Varying a minibinder against a Corynebacterium glutaredoxin

The binder covers a face of Corynebacterium glutaredoxin where a short helix lies beside several strands and their connecting loops. This surface is rich in acidic side chains, with hydrophobic ones set among them. All structures and outcomes here are computed from models of the complex, not measured.

The target sequence is: MSSTEGGGGKLVELMVRRTCGSCARVQAQIAPVVEQAGCMLEIVDVDTDRGLAAEFGDRVPVVVIDGEEFACWEVDNGELALALL

The starting design, a 93-residue minibinder, is: GRLSRAQLAEIRELIRIMIENEREMRRLRRYIKKNEKNFLPAPPAPPGPGAPGIKKPPKPPLRPITIALLKHRRLKRRNEHNAAQIIRIIAAA

The two are predicted to dock like this:
């Protein structure tokens, strides 16, 4: 009911595109880190929103944490884990 | 019914937060609609992974319209979470 602590409340969004060959790999790479941090992970197809496509479409995958861009293309899981503390 | 006073109070608070979030989401949608003609192409993508020793380039700052879009998405997800939590409270009663 009440949030179990460790469920930190940060929202991690992975911006992806269906034409993106590496996006599934990056999703699989970061998902355990986000889950262990107790954060939410949402996979966002940028083509569902013209503004997201305009911002991110040429540089997916992009990791956004609480509305701030954290990384694009490749993600260091150690750096990600620290950012989710 | 079958809900305690405490459970009803929790549901009311969750709903109150959802209403506040919906008000902010409406403000964000008005802002986005007012500014949608200003969607510009994203800055050029940073260089891909390249020569050995090349560190990841600095990310560009997100544009205000993008910040508004992302905030709207976050509030929508939080309201979906609250709705699911209300369902869990009712199911547990």
């Amino acid at each position: 009911m009440s949030s179990t602590e460790g469920g930190g409340g940060k929202l991690v969004e992975l911006m992806v595109r269906r034409t993106c060959g590496s996006c599934a790999r990056v999703q699989a790479q970061i998902a355990p880190v986000v889950e262990q941090a107790g954060c939410m992970l949402e996979i966002v197809d940028v083509d569902t929103d013209r503004g997201l496509a305009a911002e991110f479409g040429d540089r997916v995958p992009v990791v956004v944490i609480d509305g701030e861009e954290f990384a694009c293309w490749e993600v260091d899981n150690g750096e990600l884990a620290l950012a989710l503390l | 019914g079958r809900l305690s006073r405490a459970q009803l109070a929790e549901i009311r608070e969750l709903i109150r937060i959802m209403i506040e979030n919906e008000r902010e989401m409406r403000r964000l949608r008005r802002y986005i609609k007012k500014n949608e003609k200003n969607f510009l192409p994203a800055p050029p993508a940073p260089p891909g992974p390249g020569a050995p020793g090349i560190k990841k380039p600095p990310k560009p700052p997100l544009r205000p319209i993008t910040i508004a879009l992302l905030k709207h998405r976050r509030l929508k997800r939080r309201n979906e979470h609250n709705a699911a939590q209300i369902i869990r409270i009712i199911a547990a009663a």

At the start, the binder's second helix lays T66, L69 and L70 against the target helix that carries G51, L52, E55 and F56. Further along, binder R73, R74 and R77 reach the target's strands and a nearby loop, while a long binder loop adds F39, A42, A45, L62 and R63. Each step makes replacements in the working design, meaning the best binder so far, and is judged against it.

Step 1 makes A42Y and K59I, and the variant scores below the starting design. Both sit in the long loop, where A42 rests against target E55 and K59 grazes target E69. The variant has no reliable placement on the target. Tyrosine may be too bulky for the alanine's site, but the effects of the two replacements cannot be separated.

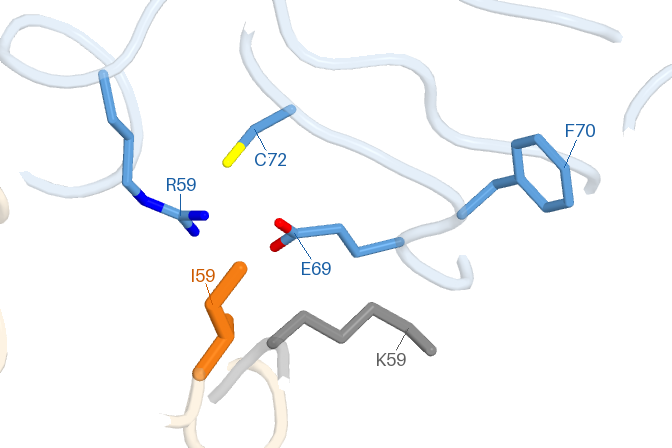
K59I is shown with the old side chain in gray, the new one in orange, and target R59, E69, F70 and C72 in blue. The close-ups each come from a single predicted structure, whose polar contacts are dashed; some don't hold up in repeat predictions, and the text doesn't count them.

Step 2 tries K59F alone, which is predicted to weaken binding. A flexible, charged side chain becomes an aromatic ring, and the model cannot place the binder with confidence. The lysine's faint contact with target E69 does little to explain this.

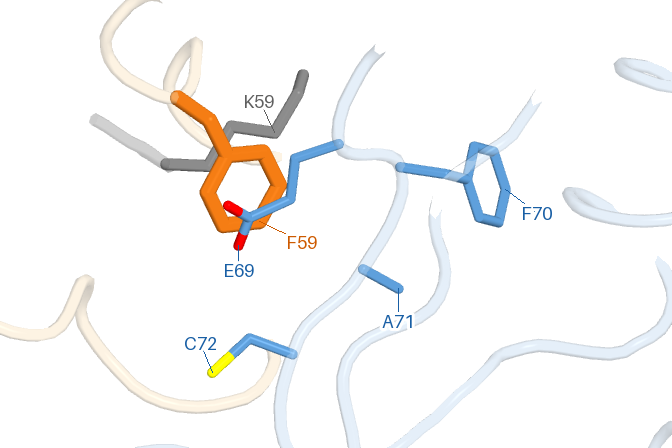
K59F is shown with target E69, F70, A71 and C72.

With L70N in step 3, the modelled interaction gets much weaker. From the second helix, L70 packs against target F56 and G67. Asparagine is similar in size but polar, and gives no dependable pose, which suggests that this patch needs a hydrophobic partner.

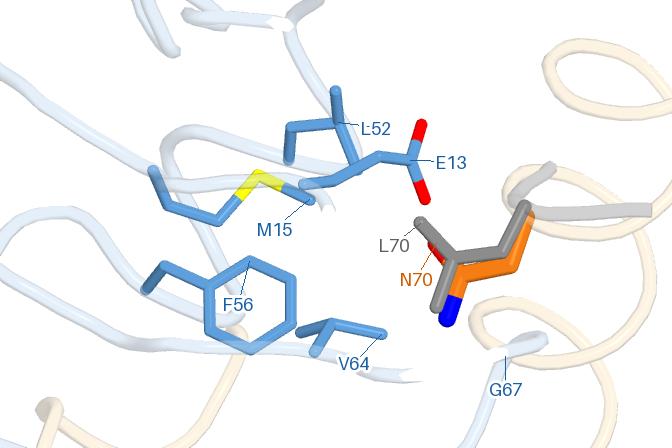
The L70N variant is laid onto the earlier design's pose, near target L52, F56, V64 and G67.

Step 4 pairs L62A with L69I, and by the model the variant is less likely to bind. Loop residue L62 covers target E55 and F56, and helical L69 covers target G51 and L52. Alanine removes much of a side chain while isoleucine only reshapes one, but the new pose is uncertain and neither effect is isolated.

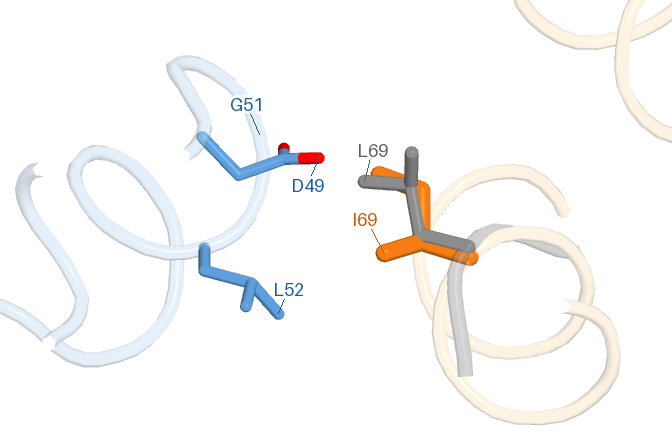
L69I is shown with target D49, G51 and L52.

Step 5, E10D with R73K, scores below the working design. E10, in the first helix, has no steady target contact, whereas R73 forms salt bridges with target E13 and E42 and lies against target V44. No reliable pose emerges. Lysine keeps the charge, but may not span those carboxylates as arginine's broad guanidinium group does.

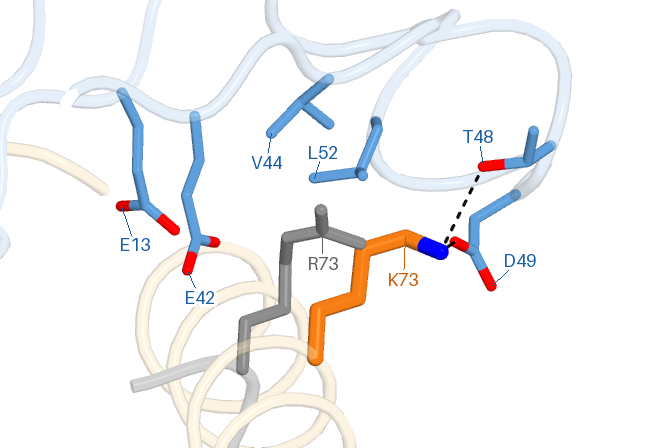
R73K is shown with target E13, E42 and V44.

In step 6, R73P is predicted to weaken binding greatly, and the binder's placement becomes uncertain. Proline cannot form the salt bridges to target E13 and E42. It also lacks the backbone NH that a helix uses for hydrogen bonding, so it may distort the second helix as well.

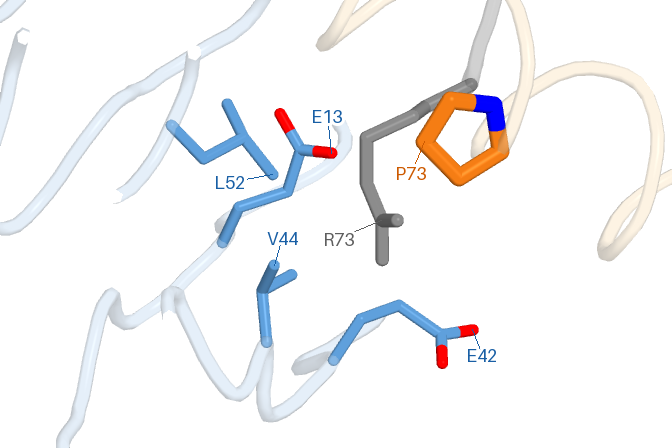
R73P is shown with target E13, E42, V44 and L52.

Step 7 combines P49Y and L70M, and the modelled interaction gets weaker. Loop residue P49 only brushes target W73, while L70 sits on target F56 and G67. Losing proline's rigidity or leucine's branched shape could each matter, and there is no trustworthy pose to help decide.

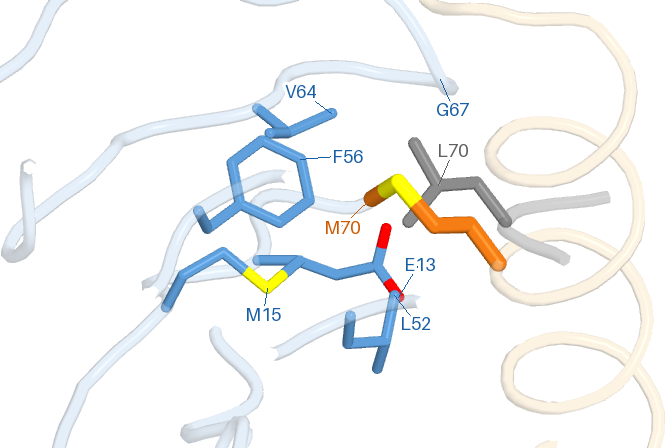
L70M is shown with target L52, F56, V64 and G67.

Step 8 combines I67R and L69I, and the modelled interaction gets stronger. Both lie in the second helix. I67 has no steady partner, but R67 forms a salt bridge with target E68, and I69 keeps the leucine's packing on target G51 and L52. The new charge pair is a plausible cause, though it is not tested alone. Both replacements enter the working design.

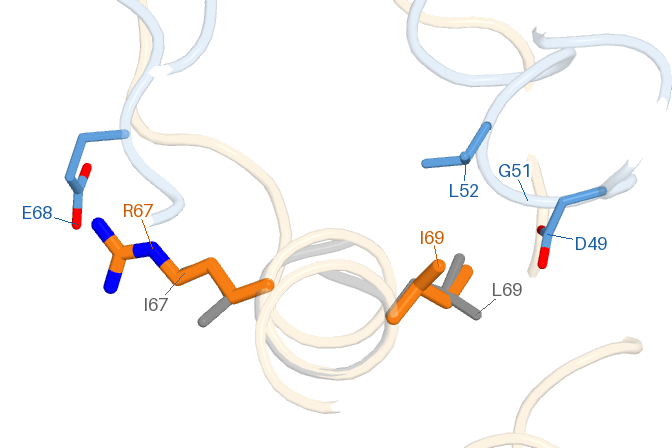
L69I and I67R are shown with target D49, G51, L52 and E68.

Step 9 makes F39L and R74Y, scoring below the new working design. F39 packs against target R50 and G51, which L39 only skims in this variant. Y74 still touches target D66 but loses the arginine's hydrogen bond to that backbone and its packing on target L11. Binder L62 also leaves target E68. Either replacement could contribute.

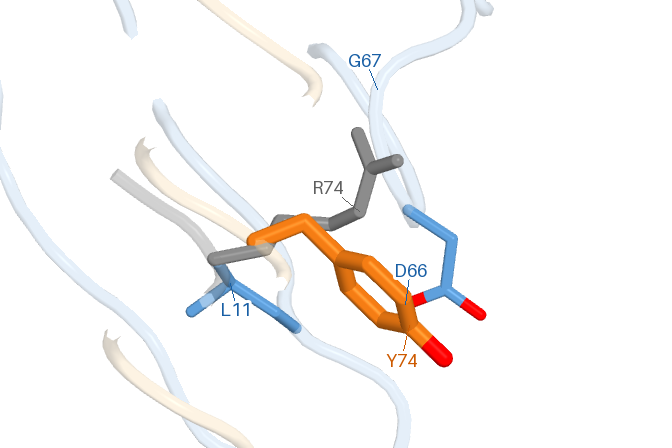
R74Y is shown with target L11, D66 and G67.

P41L and R73N, in step 10, make the binder far less likely to bind, by the model. Loop position 41 gives up a faint contact with target A54. The short, neutral N73 loses the salt bridges to target E13 and E42 and merely grazes target L52, while binder F39 and L62 shed some packing. The missing arginine is the likelier cause, in line with steps 5 and 6.

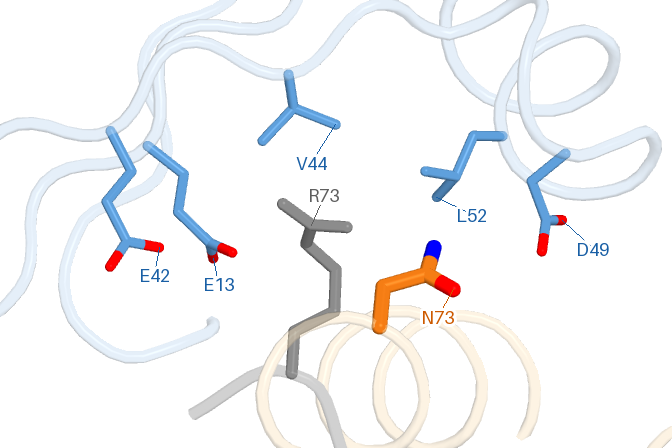
R73N is shown with target E13, E42, V44 and L52.

Step 11 brings K34N and L62A, and scores far below the working design. K34, in the first helix, has no steady partner, but L62 now lies against target E55, F56, E68 and E69. The variant cannot be placed reliably, probably because alanine leaves that space unfilled.

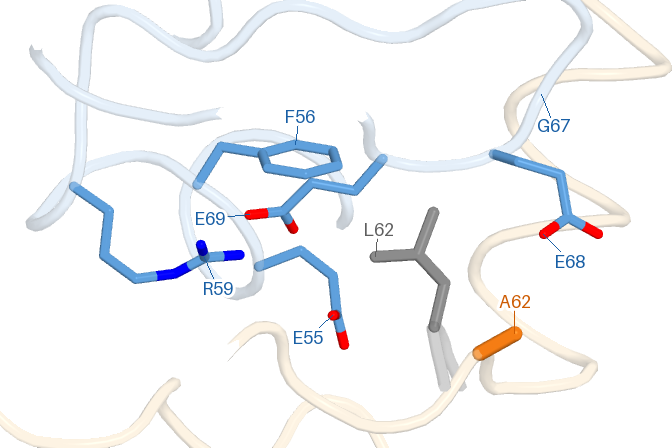
L62A is shown with target E55, F56, E68 and E69.

In step 12, E36D and L62H are predicted to weaken binding greatly. The shorter D36, in the first helix, loses a salt bridge with target R50. H62 stays on target F56 and hydrogen bonds to target E55 and the E69 backbone. The binder shifts, bringing its P57 onto target W73 and breaking a backbone hydrogen bond between its A42 and target A54. New polar contacts apparently do not make up for the leucine's fit.

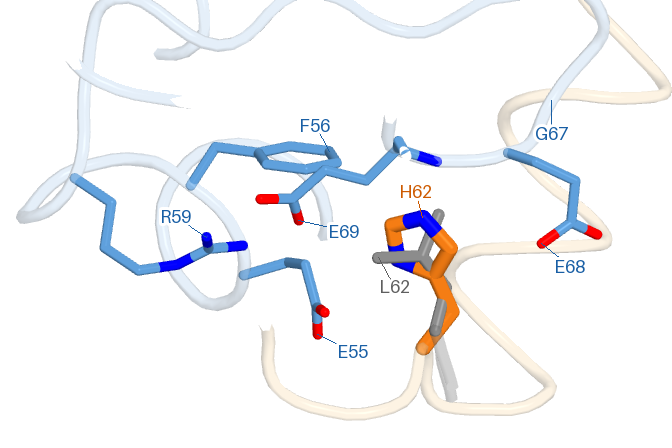
L62H is shown with target E55, F56 and E69.

Step 13, E36D with G48Y, scores about level with the working design. The salt bridge to target R50 goes again, loop position 48 loses its light touch on target W73, and binder L62 leaves target E68. These contacts seem dispensable, which points to L62H as the main problem in step 12.

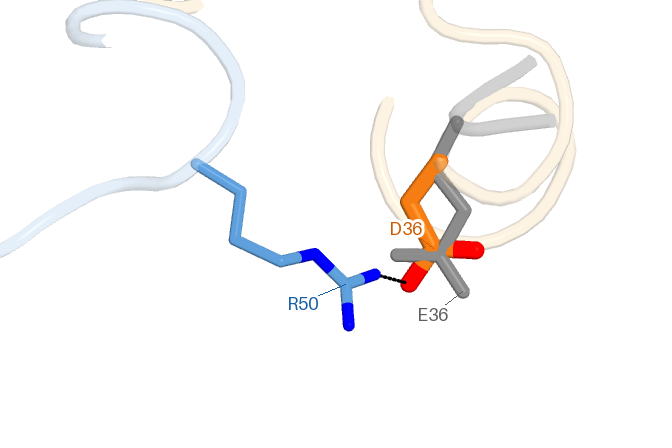
E36D is shown with target R50.

Step 14 puts E13Q and L62P into the binder, and the modelled interaction gets much weaker. Binder E13, in the first helix, makes no steady target contact. No dependable pose remains, plausibly because proline constrains the loop and lacks leucine's reach toward target E55 and F56.

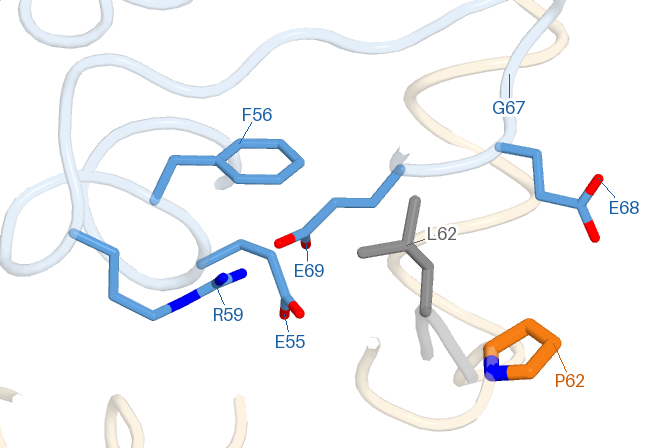
L62P is shown with target E55, F56, E68 and E69.

Step 15 tries L40P and K59P, leaving predicted binding about unchanged. Position 40 loses a marginal contact with target A54. P59 keeps the lysine's packing on target E69 but not F70, and binder P46 gains contact with target C72. A positive charge at position 59 therefore seems unnecessary. The working design stays as it is.

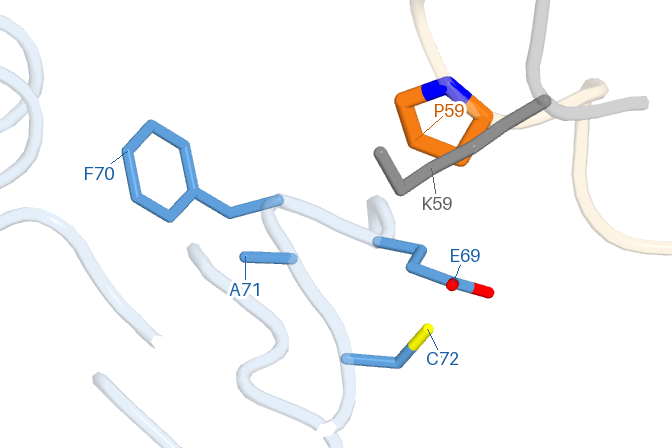
K59P is shown with target E69, F70, A71 and C72.

L62N alone, in step 16, scores far below the working design. Leucine's packing across target E55, F56, E68 and E69 gives way to an uncertain pose. This isolates position 62, and suggests that a polar side chain of similar size cannot do the leucine's job.

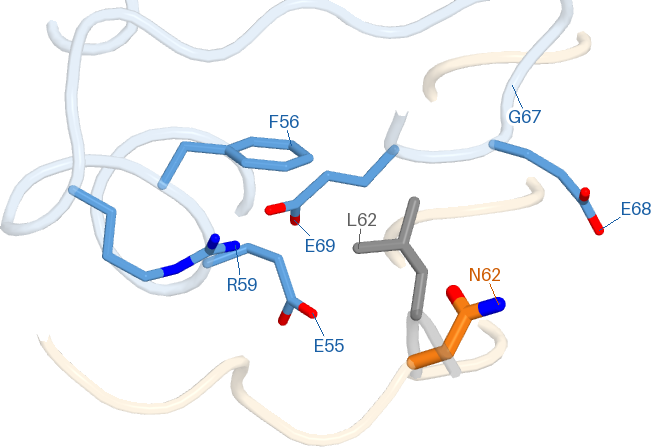
L62N is shown with target E55, F56, E68 and E69.

Step 17 pairs L40P with P47L and is predicted to strengthen binding. P40 now settles on target A54, while L47 loses the proline's slight contact with target W73. The binder shifts, so that its P43 packs against target G57 and D58 and makes a backbone hydrogen bond to target R17. In exchange, binder A42 loses its hydrogen bond to target A54, and binder L62 leaves target E68 and E69. Since L40P brings no gain in step 15, P47L or the combination may be what reseats the loop. Both are carried forward.

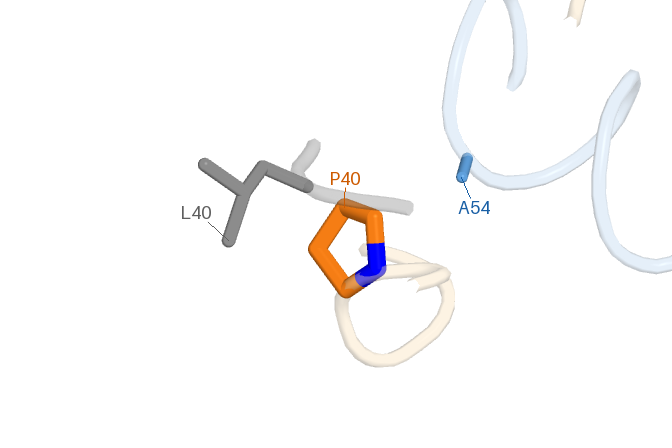
L40P is shown with target A54.

With P40F and R74K in step 18, the model makes the variant less likely to bind. F40 hardly reaches target A54. K74 stays against target D66 but loses the backbone hydrogen bond and the contact with target L11. The pose moves, and although binder K59 gains a hydrogen bond to the backbone of target F70, binder P43 loses its new contacts. Either replacement could be responsible.

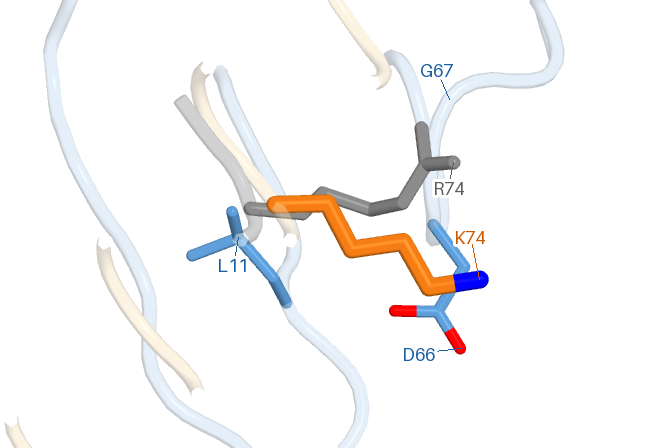
R74K is shown with target L11, D66 and G67.

Step 19 makes F39L alone, and it scores above the working design. Leucine lies against target R50 and G51 just as phenylalanine does, so the contacts do not explain the gain. The result hints that R74Y is the liability in step 9, although the loop differs between the two designs. F39L is kept.

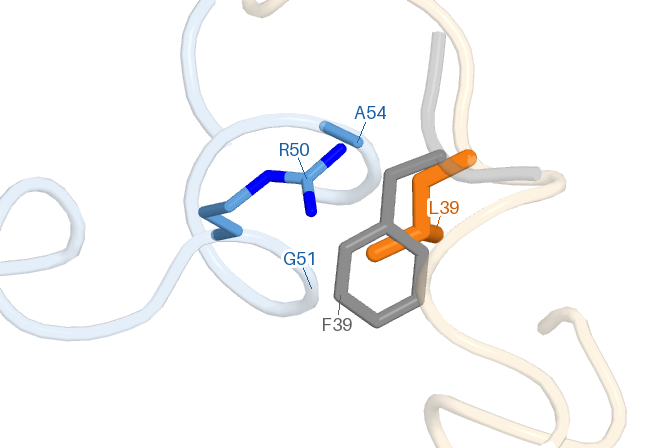
F39L is shown with target R50, G51 and A54.

The best design overall carries F39L, L40P, P47L, I67R and L69I. It scores far above the start, and its interface is predicted with confidence.

Its sequence is: GRLSRAQLAEIRELIRIMIENEREMRRLRRYIKKNEKNLPPAPPAPLGPGAPGIKKPPKPPLRPITRAILKHRRLKRRNEHNAAQIIRIIAAA

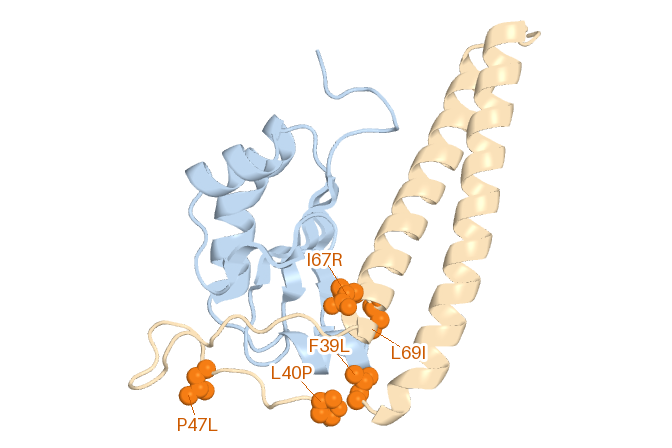
The final complex is shown with the target in pale blue, the binder in pale orange, and side chains that differ from the start as orange spheres.

Against this target, the predictions favor hydrophobic packing flanked by arginines. They favor leucine at binder position 62, over target E55 and F56, and at position 70, beside target G67. They also favor arginine at 73, bridging target E13 and E42, and probably at 74, reaching the backbone of target D66. Binder R63, T66 and R77 keep their polar contacts with target E55 or E42, but are never varied.

At the edges, the predictions favor leucine at binder position 39, and proline at 40 together with leucine at 47. Arginine at 67 with isoleucine at 69 also helps as a pair, although the salt bridge to target E68 is not among the final design's contacts. The changes to avoid, by the model, are small, polar or proline residues at 62, a polar residue such as asparagine at 70, phenylalanine at 59, and giving up the arginine at 73 or 74, where even the variants carrying lysine score lower.